The target is PTS lactose/cellobiose transporter subunit IIA.

Target sequence: MEKVSTIDISMQLIGISGDSKATALVAIKKAKSGDFDKAWELCNTAKEKLTEVHKIHAEIIQTEAAGKNYDINTLYIHAQDHFTSAMIINDLAENIIELYELNKK

Starting minibinder sequence: RKKIVEQVLKALEYLKENGESKENIAIALDILSDAFDLFVILDEDDEELFEAIREINTLFIDGDIESAEEKVRELQ

Structure prediction before any mutation:
Amino acid sequence: MEKVSTIDISMQLIGISGDSKATALVAIKKAKSGDFDKAWELCNTAKEKLTEVHKIHAEIIQTEAAGKNYDINTLYIHAQDHFTSAMIINDLAENIIELYELNKK
Amino acid sequence: RKKIVEQVLKALEYLKENGESKENIAIALDILSDAFDLFVILDEDDEELFEAIREINTLFIDGDIESAEEKVRELQ
Repeated sequence: MEKVSTIDISMQLIGISGDSKATALVAIKKAKSGDFDKAWELCNTAKEKLTEVHKIHAEIIQTEAAGKNYDINTLYIHAQDHFTSAMIINDLAENIIELYELNKK
Repeated sequence: RKKIVEQVLKALEYLKENGESKENIAIALDILSDAFDLFVILDEDDEELFEAIREINTLFIDGDIESAEEKVRELQ
């Protein structure tokens, strides 16, 4: 059975996830310094980038469910680590920004 | 700032030494991701630098390494 190449997917996961993660972390930093307008702007930007990655990930699942297999290698596994990190940071960033807003008197 | 720019340069140098295949671009993007990490870890405030790194990242994804190199040179 012929395997589907993961090079292009890995490139996109690494690049887009890295951007999203960094942007979400900077968003938290802006909230820490009290700039909540910028914090939410960056948080939303990071989430938009993550939506692009989610579409890629959904396509992978559909392709495998249809009986095709992706070529799994170290680069692809590493790319998934970038995606997972970005998901976790984005999930937490919104809550952390809200906590900073609540702490402001 | 200097360490962050050095990391961006390392990503570009990888491509120049090894070629611009998609596999090598993916590796260069991984190296570039360390510049993002450094920006956060070092508590850097330079918004123009941050946006420049994001632009370089997008140019790598697009395969436009000539434009990426010009942008890296502007950081030096």

All structures and effects of sequence changes described here come from computational prediction, not measurement.

Problem. What does E23->Q/N57->Y/I61->V do to the starting binder?

Solution. It is predicted to bind far more weakly, so the start remains the working design. Binder N57 hydrogen-bonds to the backbone of target G15; tyrosine bonds to target I14's backbone instead and covers G15 and G18. Binder L29 loses target M11 and G15, and binder F36 loses G18, suggesting that the ring crowds its neighbours, though no change is isolated.

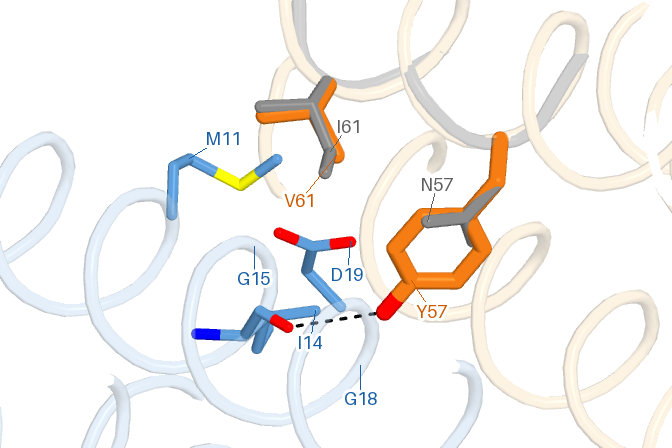
N57->Y/I61->V near target I14, G15 and G18, with the old binder overlaid on the new pose: old side chains gray, new orange, target residues blue. Throughout, dashed lines are the polar contacts of just the one model drawn; some don't hold up in repeat predictions, and the text doesn't count them.

Problem. How does V40->I/E47->D fare?

Solution. This pair is predicted to improve binding and is carried forward. Binder I40 still rests on target L25, and D47 keeps the salt bridge to target K30. Elsewhere, binder R54 gains a hydrogen bond to target T23 and I61 reaches target I16, while D37 loses its bridge to target K21. These conservative changes may subtly reseat the helices.

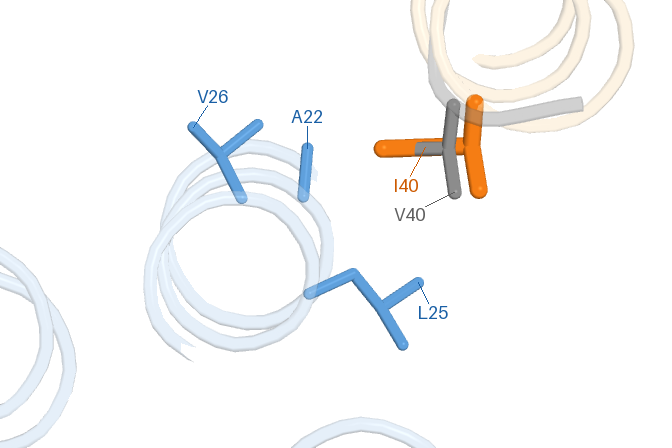
V40->I beside target A22, L25 and V26.

Problem. What follows from L29->S/R54->E?

Solution. Binding is predicted to diminish sharply, and both changes are dropped. Serine gives up binder L29's contacts with target M11 and G15. Binder E54 pairs with target K49, but puts a negative charge beside target D19, formerly arginine's salt-bridge partner. Lost packing and repulsion could both contribute.

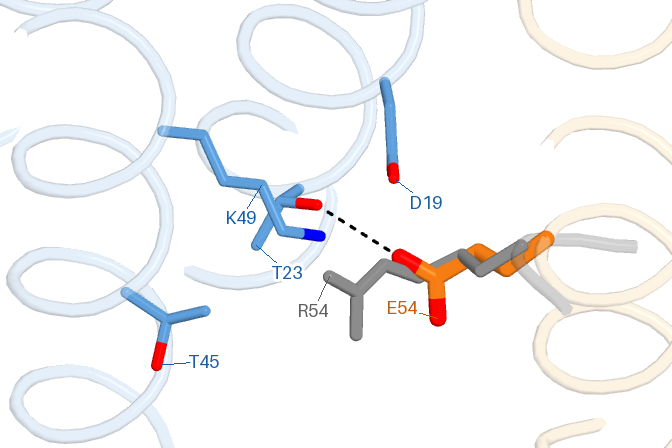
R54->E among target D19, T23 and K49.

Problem. Does K22->L/F36->L/F50->Y help or hurt?

Solution. It is predicted to impair binding severely and is discarded. Binder L22 cannot make lysine's salt bridge to target D8, and L36 retains target A22 but loses G18 and D19. Binder Y50 adds hydrogen bonding to target T23, apparently without making up the difference.

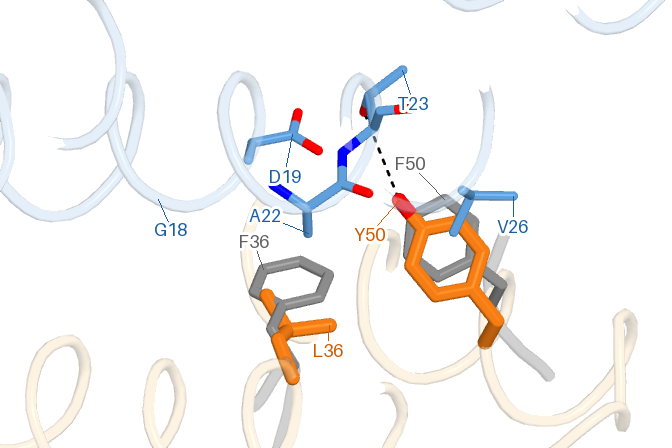
F50->Y/F36->L with target G18, D19, A22, T23 and V26.

Problem. What is the effect of I40->L/D45->A/R54->L?

Solution. The variant is predicted to bind much more weakly, so the working design stands. Binder position 40 still meets target L25, and 45 still only grazes target K29. Binder L54 loses the salt bridge to target D19 and the hydrogen bond to T23, a plausible cause, although binder F39 also slips off target V26.

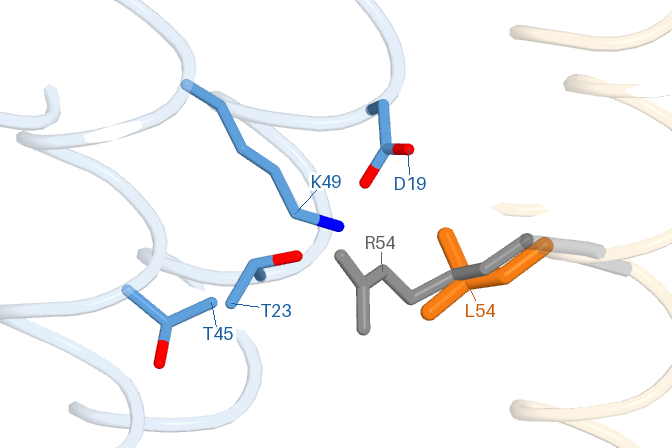
R54->L near target D19 and T23.

Problem. How does E23->A/I61->L compare with the working design?

Solution. It is predicted to bind more tightly and becomes the working design. Binder A23 touches target I7, as glutamate did, without bringing a charge to that hydrophobic side chain. Binder L61 stays over target G15 and exchanges I16 for M11. Either change could account for the gain.

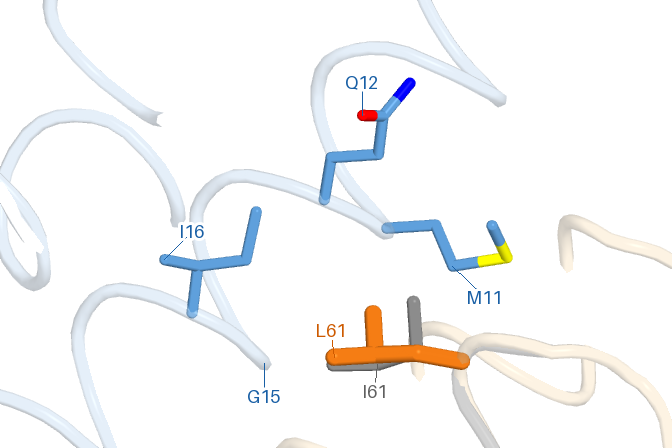
I61->L beside target M11, G15 and I16.

Problem. What happens with D62->K/K71->I?

Solution. Predicted binding is about the same, and neither change is kept. Neither binder position touches the target consistently, before or after, which probably explains why even a charge reversal matters little.

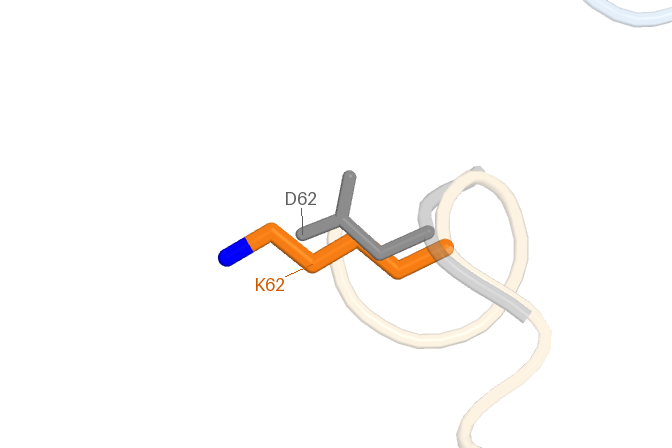
D62->K, with no target residue close enough to draw.

Problem. What does D30->P/N57->D do?

Solution. It is predicted to impair binding greatly and is set aside. Binder D30 had hydrogen-bonded to target H78 and H82, and N57 to the backbone of target G15. The variant cannot be placed reliably, so its contacts are unknown. Proline may disrupt the binder's second helix, and aspartate lacks asparagine's side-chain hydrogen-bond donor.

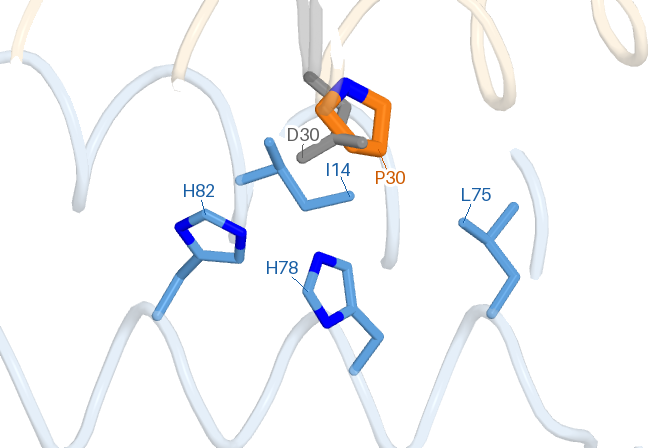
D30->P with target I14, L75, H78 and H82.

Problem. How does K3->E/T58->S affect binding?

Solution. Binding is predicted to stay essentially level, and the working design is unchanged. Both binder positions lack a lasting target partner with either side chain.

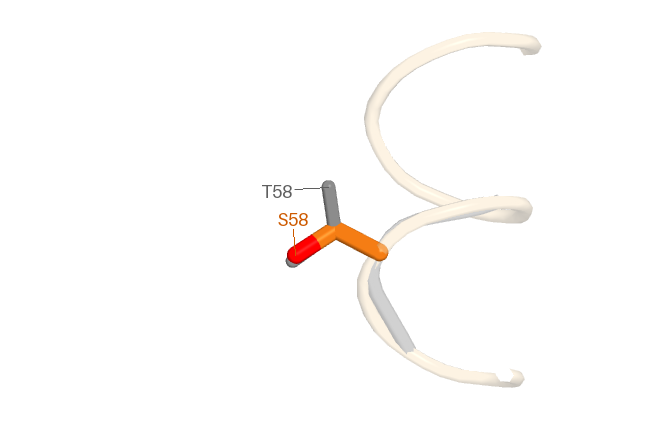
T58->S, with no target residue near enough to show.

Problem. What if the changes are K3->E/D62->K?

Solution. The prediction is for little difference in binding, so the pair is not adopted. These opposite reversals preserve the binder's net charge, and neither makes steady contact with the target.

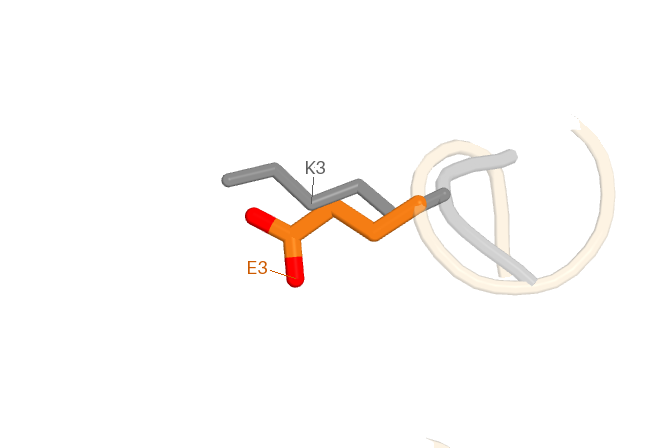
K3->E, with no target residue within drawing range.

Problem. What comes of R1->P/I41->E/E66->A?

Solution. The trio is predicted to boost binding and joins the working design. None of these binder positions engages the target steadily, before or after, so the contacts do not explain the gain.

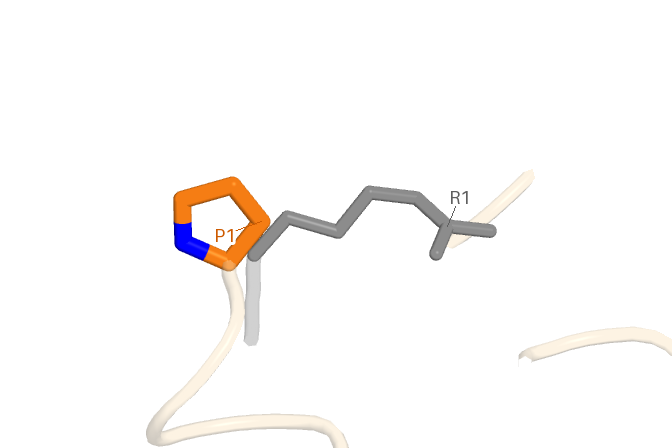
R1->P, with no target residue close enough to appear.

Problem. How does F36->Y/R54->L turn out?

Solution. It is predicted to bind more weakly and is dropped. Binder Y36 keeps target G18 and A22 but loses D19. Binder L54 still touches target D19 but cannot make arginine's polar bonds to D19 and T23, again suggesting that packing alone is insufficient there.

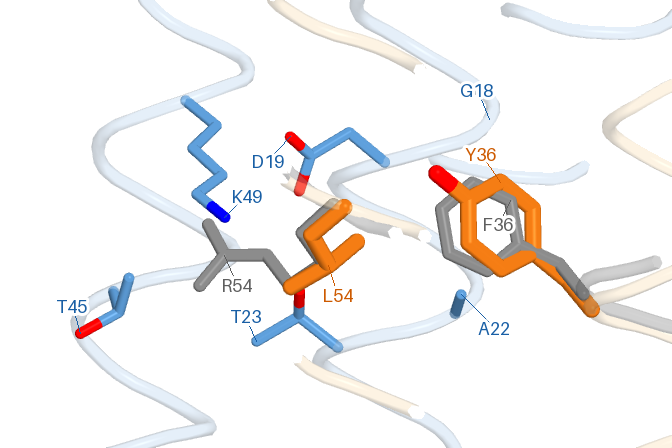
F36->Y/R54->L around target G18, D19, A22 and T23.

Problem. What should be expected of K22->H/R54->Y?

Solution. Binding is predicted to diminish greatly, leaving the working design in place. Binder H22 replaces the salt bridge to target D8 with a hydrogen bond. Binder Y54 lies against target D19 and K49, without the D19 bridge or T23 bond. Both target aspartates thus lose a positive partner, which likely matters.

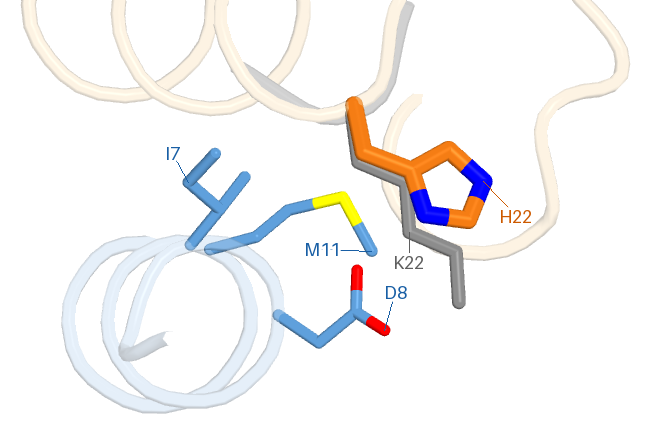
K22->H beside target I7, D8 and M11.

Problem. Where does S33->V/D37->S leave binding?

Solution. It is predicted to remain much the same, and the changes are not retained. Binder V33 makes fuller contact with target H82, while S37 gives up only a marginal touch on target K21. Neither contact appears decisive.

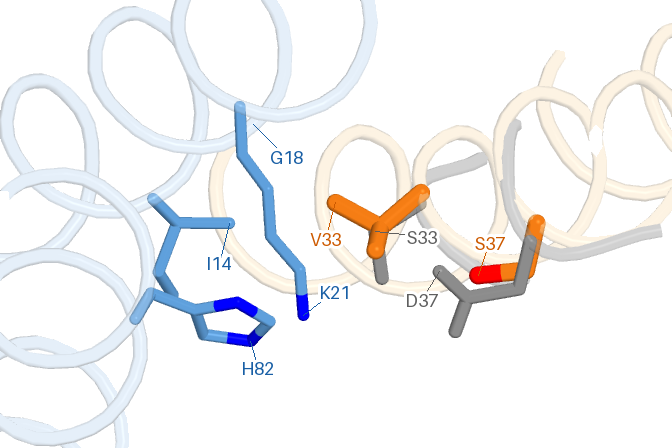
S33->V/D37->S near target K21 and H82.

Problem. How does S33->I/F39->Y perform?

Solution. Predicted binding hardly moves, so the working design stays. Binder I33 reaches target I14, G18 and H82, where serine only brushed H82, and Y39 sits on target V26 as phenylalanine did. Additional contact need not mean tighter predicted binding.

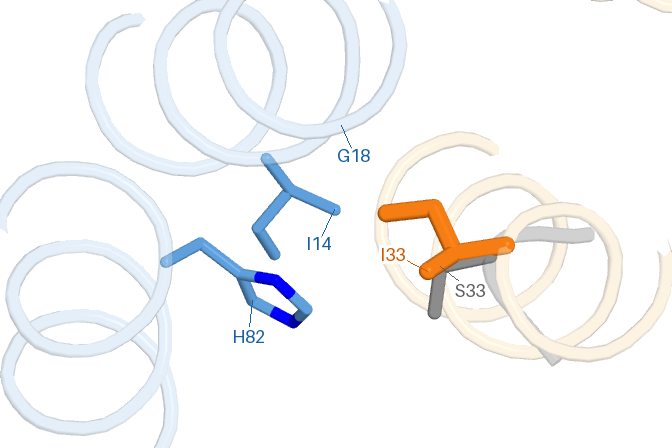
S33->I among target I14, G18 and H82.

Problem. What results from A26->H/D30->N/I40->V?

Solution. The combination is predicted to impair binding and is not kept. Binder H26 adds contacts with target S10 and I14, including a hydrogen bond to the S10 backbone. However, binder N30 bonds to target H78 but no longer H82, and the shorter V40 loses target V26. These losses may outweigh the additions, or histidine may be too bulky.

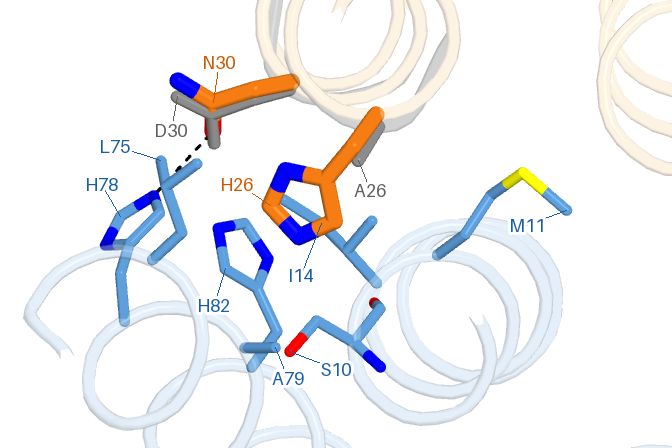
A26->H/D30->N with target S10, I14, H78 and H82.

Problem. What does K22->L/E44->Q/F50->Y do?

Solution. It is predicted to bind far more weakly and is discarded. Binder Q44 preserves the backbone hydrogen bond to target K29, but L22 again forfeits the bridge to target D8. Binder Y50 bonds to target T23 while R54 loses its own bond there, suggesting competition. Because K22->L and F50->Y only appear together, their effects cannot be separated.

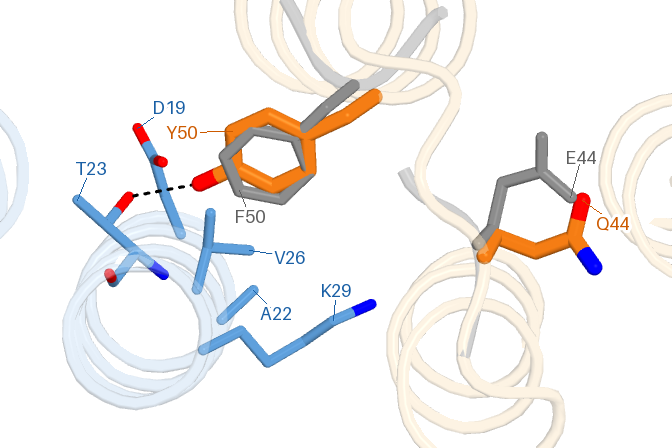
F50->Y/E44->Q near target A22, T23, V26 and K29.

The best design carries R1->P/E23->A/V40->I/I41->E/E47->D/I61->L/E66->A and is predicted to bind far more tightly than the start.

Final sequence: PKKIVEQVLKALEYLKENGESKANIAIALDILSDAFDLFIELDEDDDELFEAIREINTLFLDGDIASAEEKVRELQ

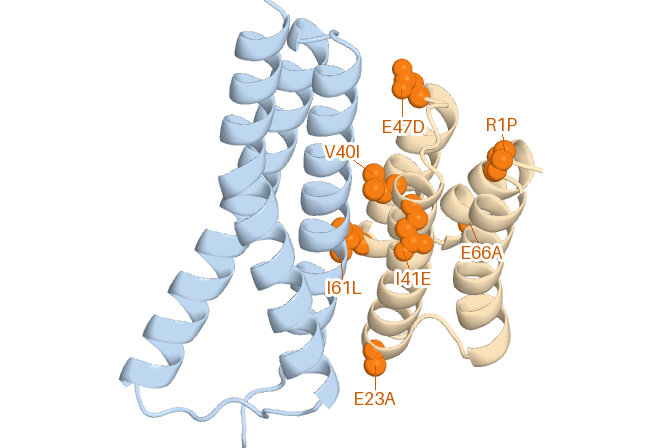
The whole final complex, with the target pale blue, the binder pale orange and side chains that differ from the start as orange spheres.

The predictions favor a binder whose second and third helices combine hydrophobic packing with matched charges, though every variant changes several positions, so individual roles are inferred. Nonpolar binder I25, A26, L29 and L61 surround target M11, and small A23 meets target I7. Aromatic binder F36 and F50 cover the target helix from G18 to V26, with binder I40 against target L25 and V26.

Among polar contacts, the predictions favor positive binder K22 and R54 opposite target D8 and D19, and acidic D43 and D47 opposite target K29 and K30. They also favor keeping the hydrogen bonds from binder D30 to target H78 and H82, and from N57 to the backbone of target G15. They argue against removing either positive charge, shrinking binder L29 or F36, placing tyrosine at binder 50 or 57, or putting proline in the middle of the second helix.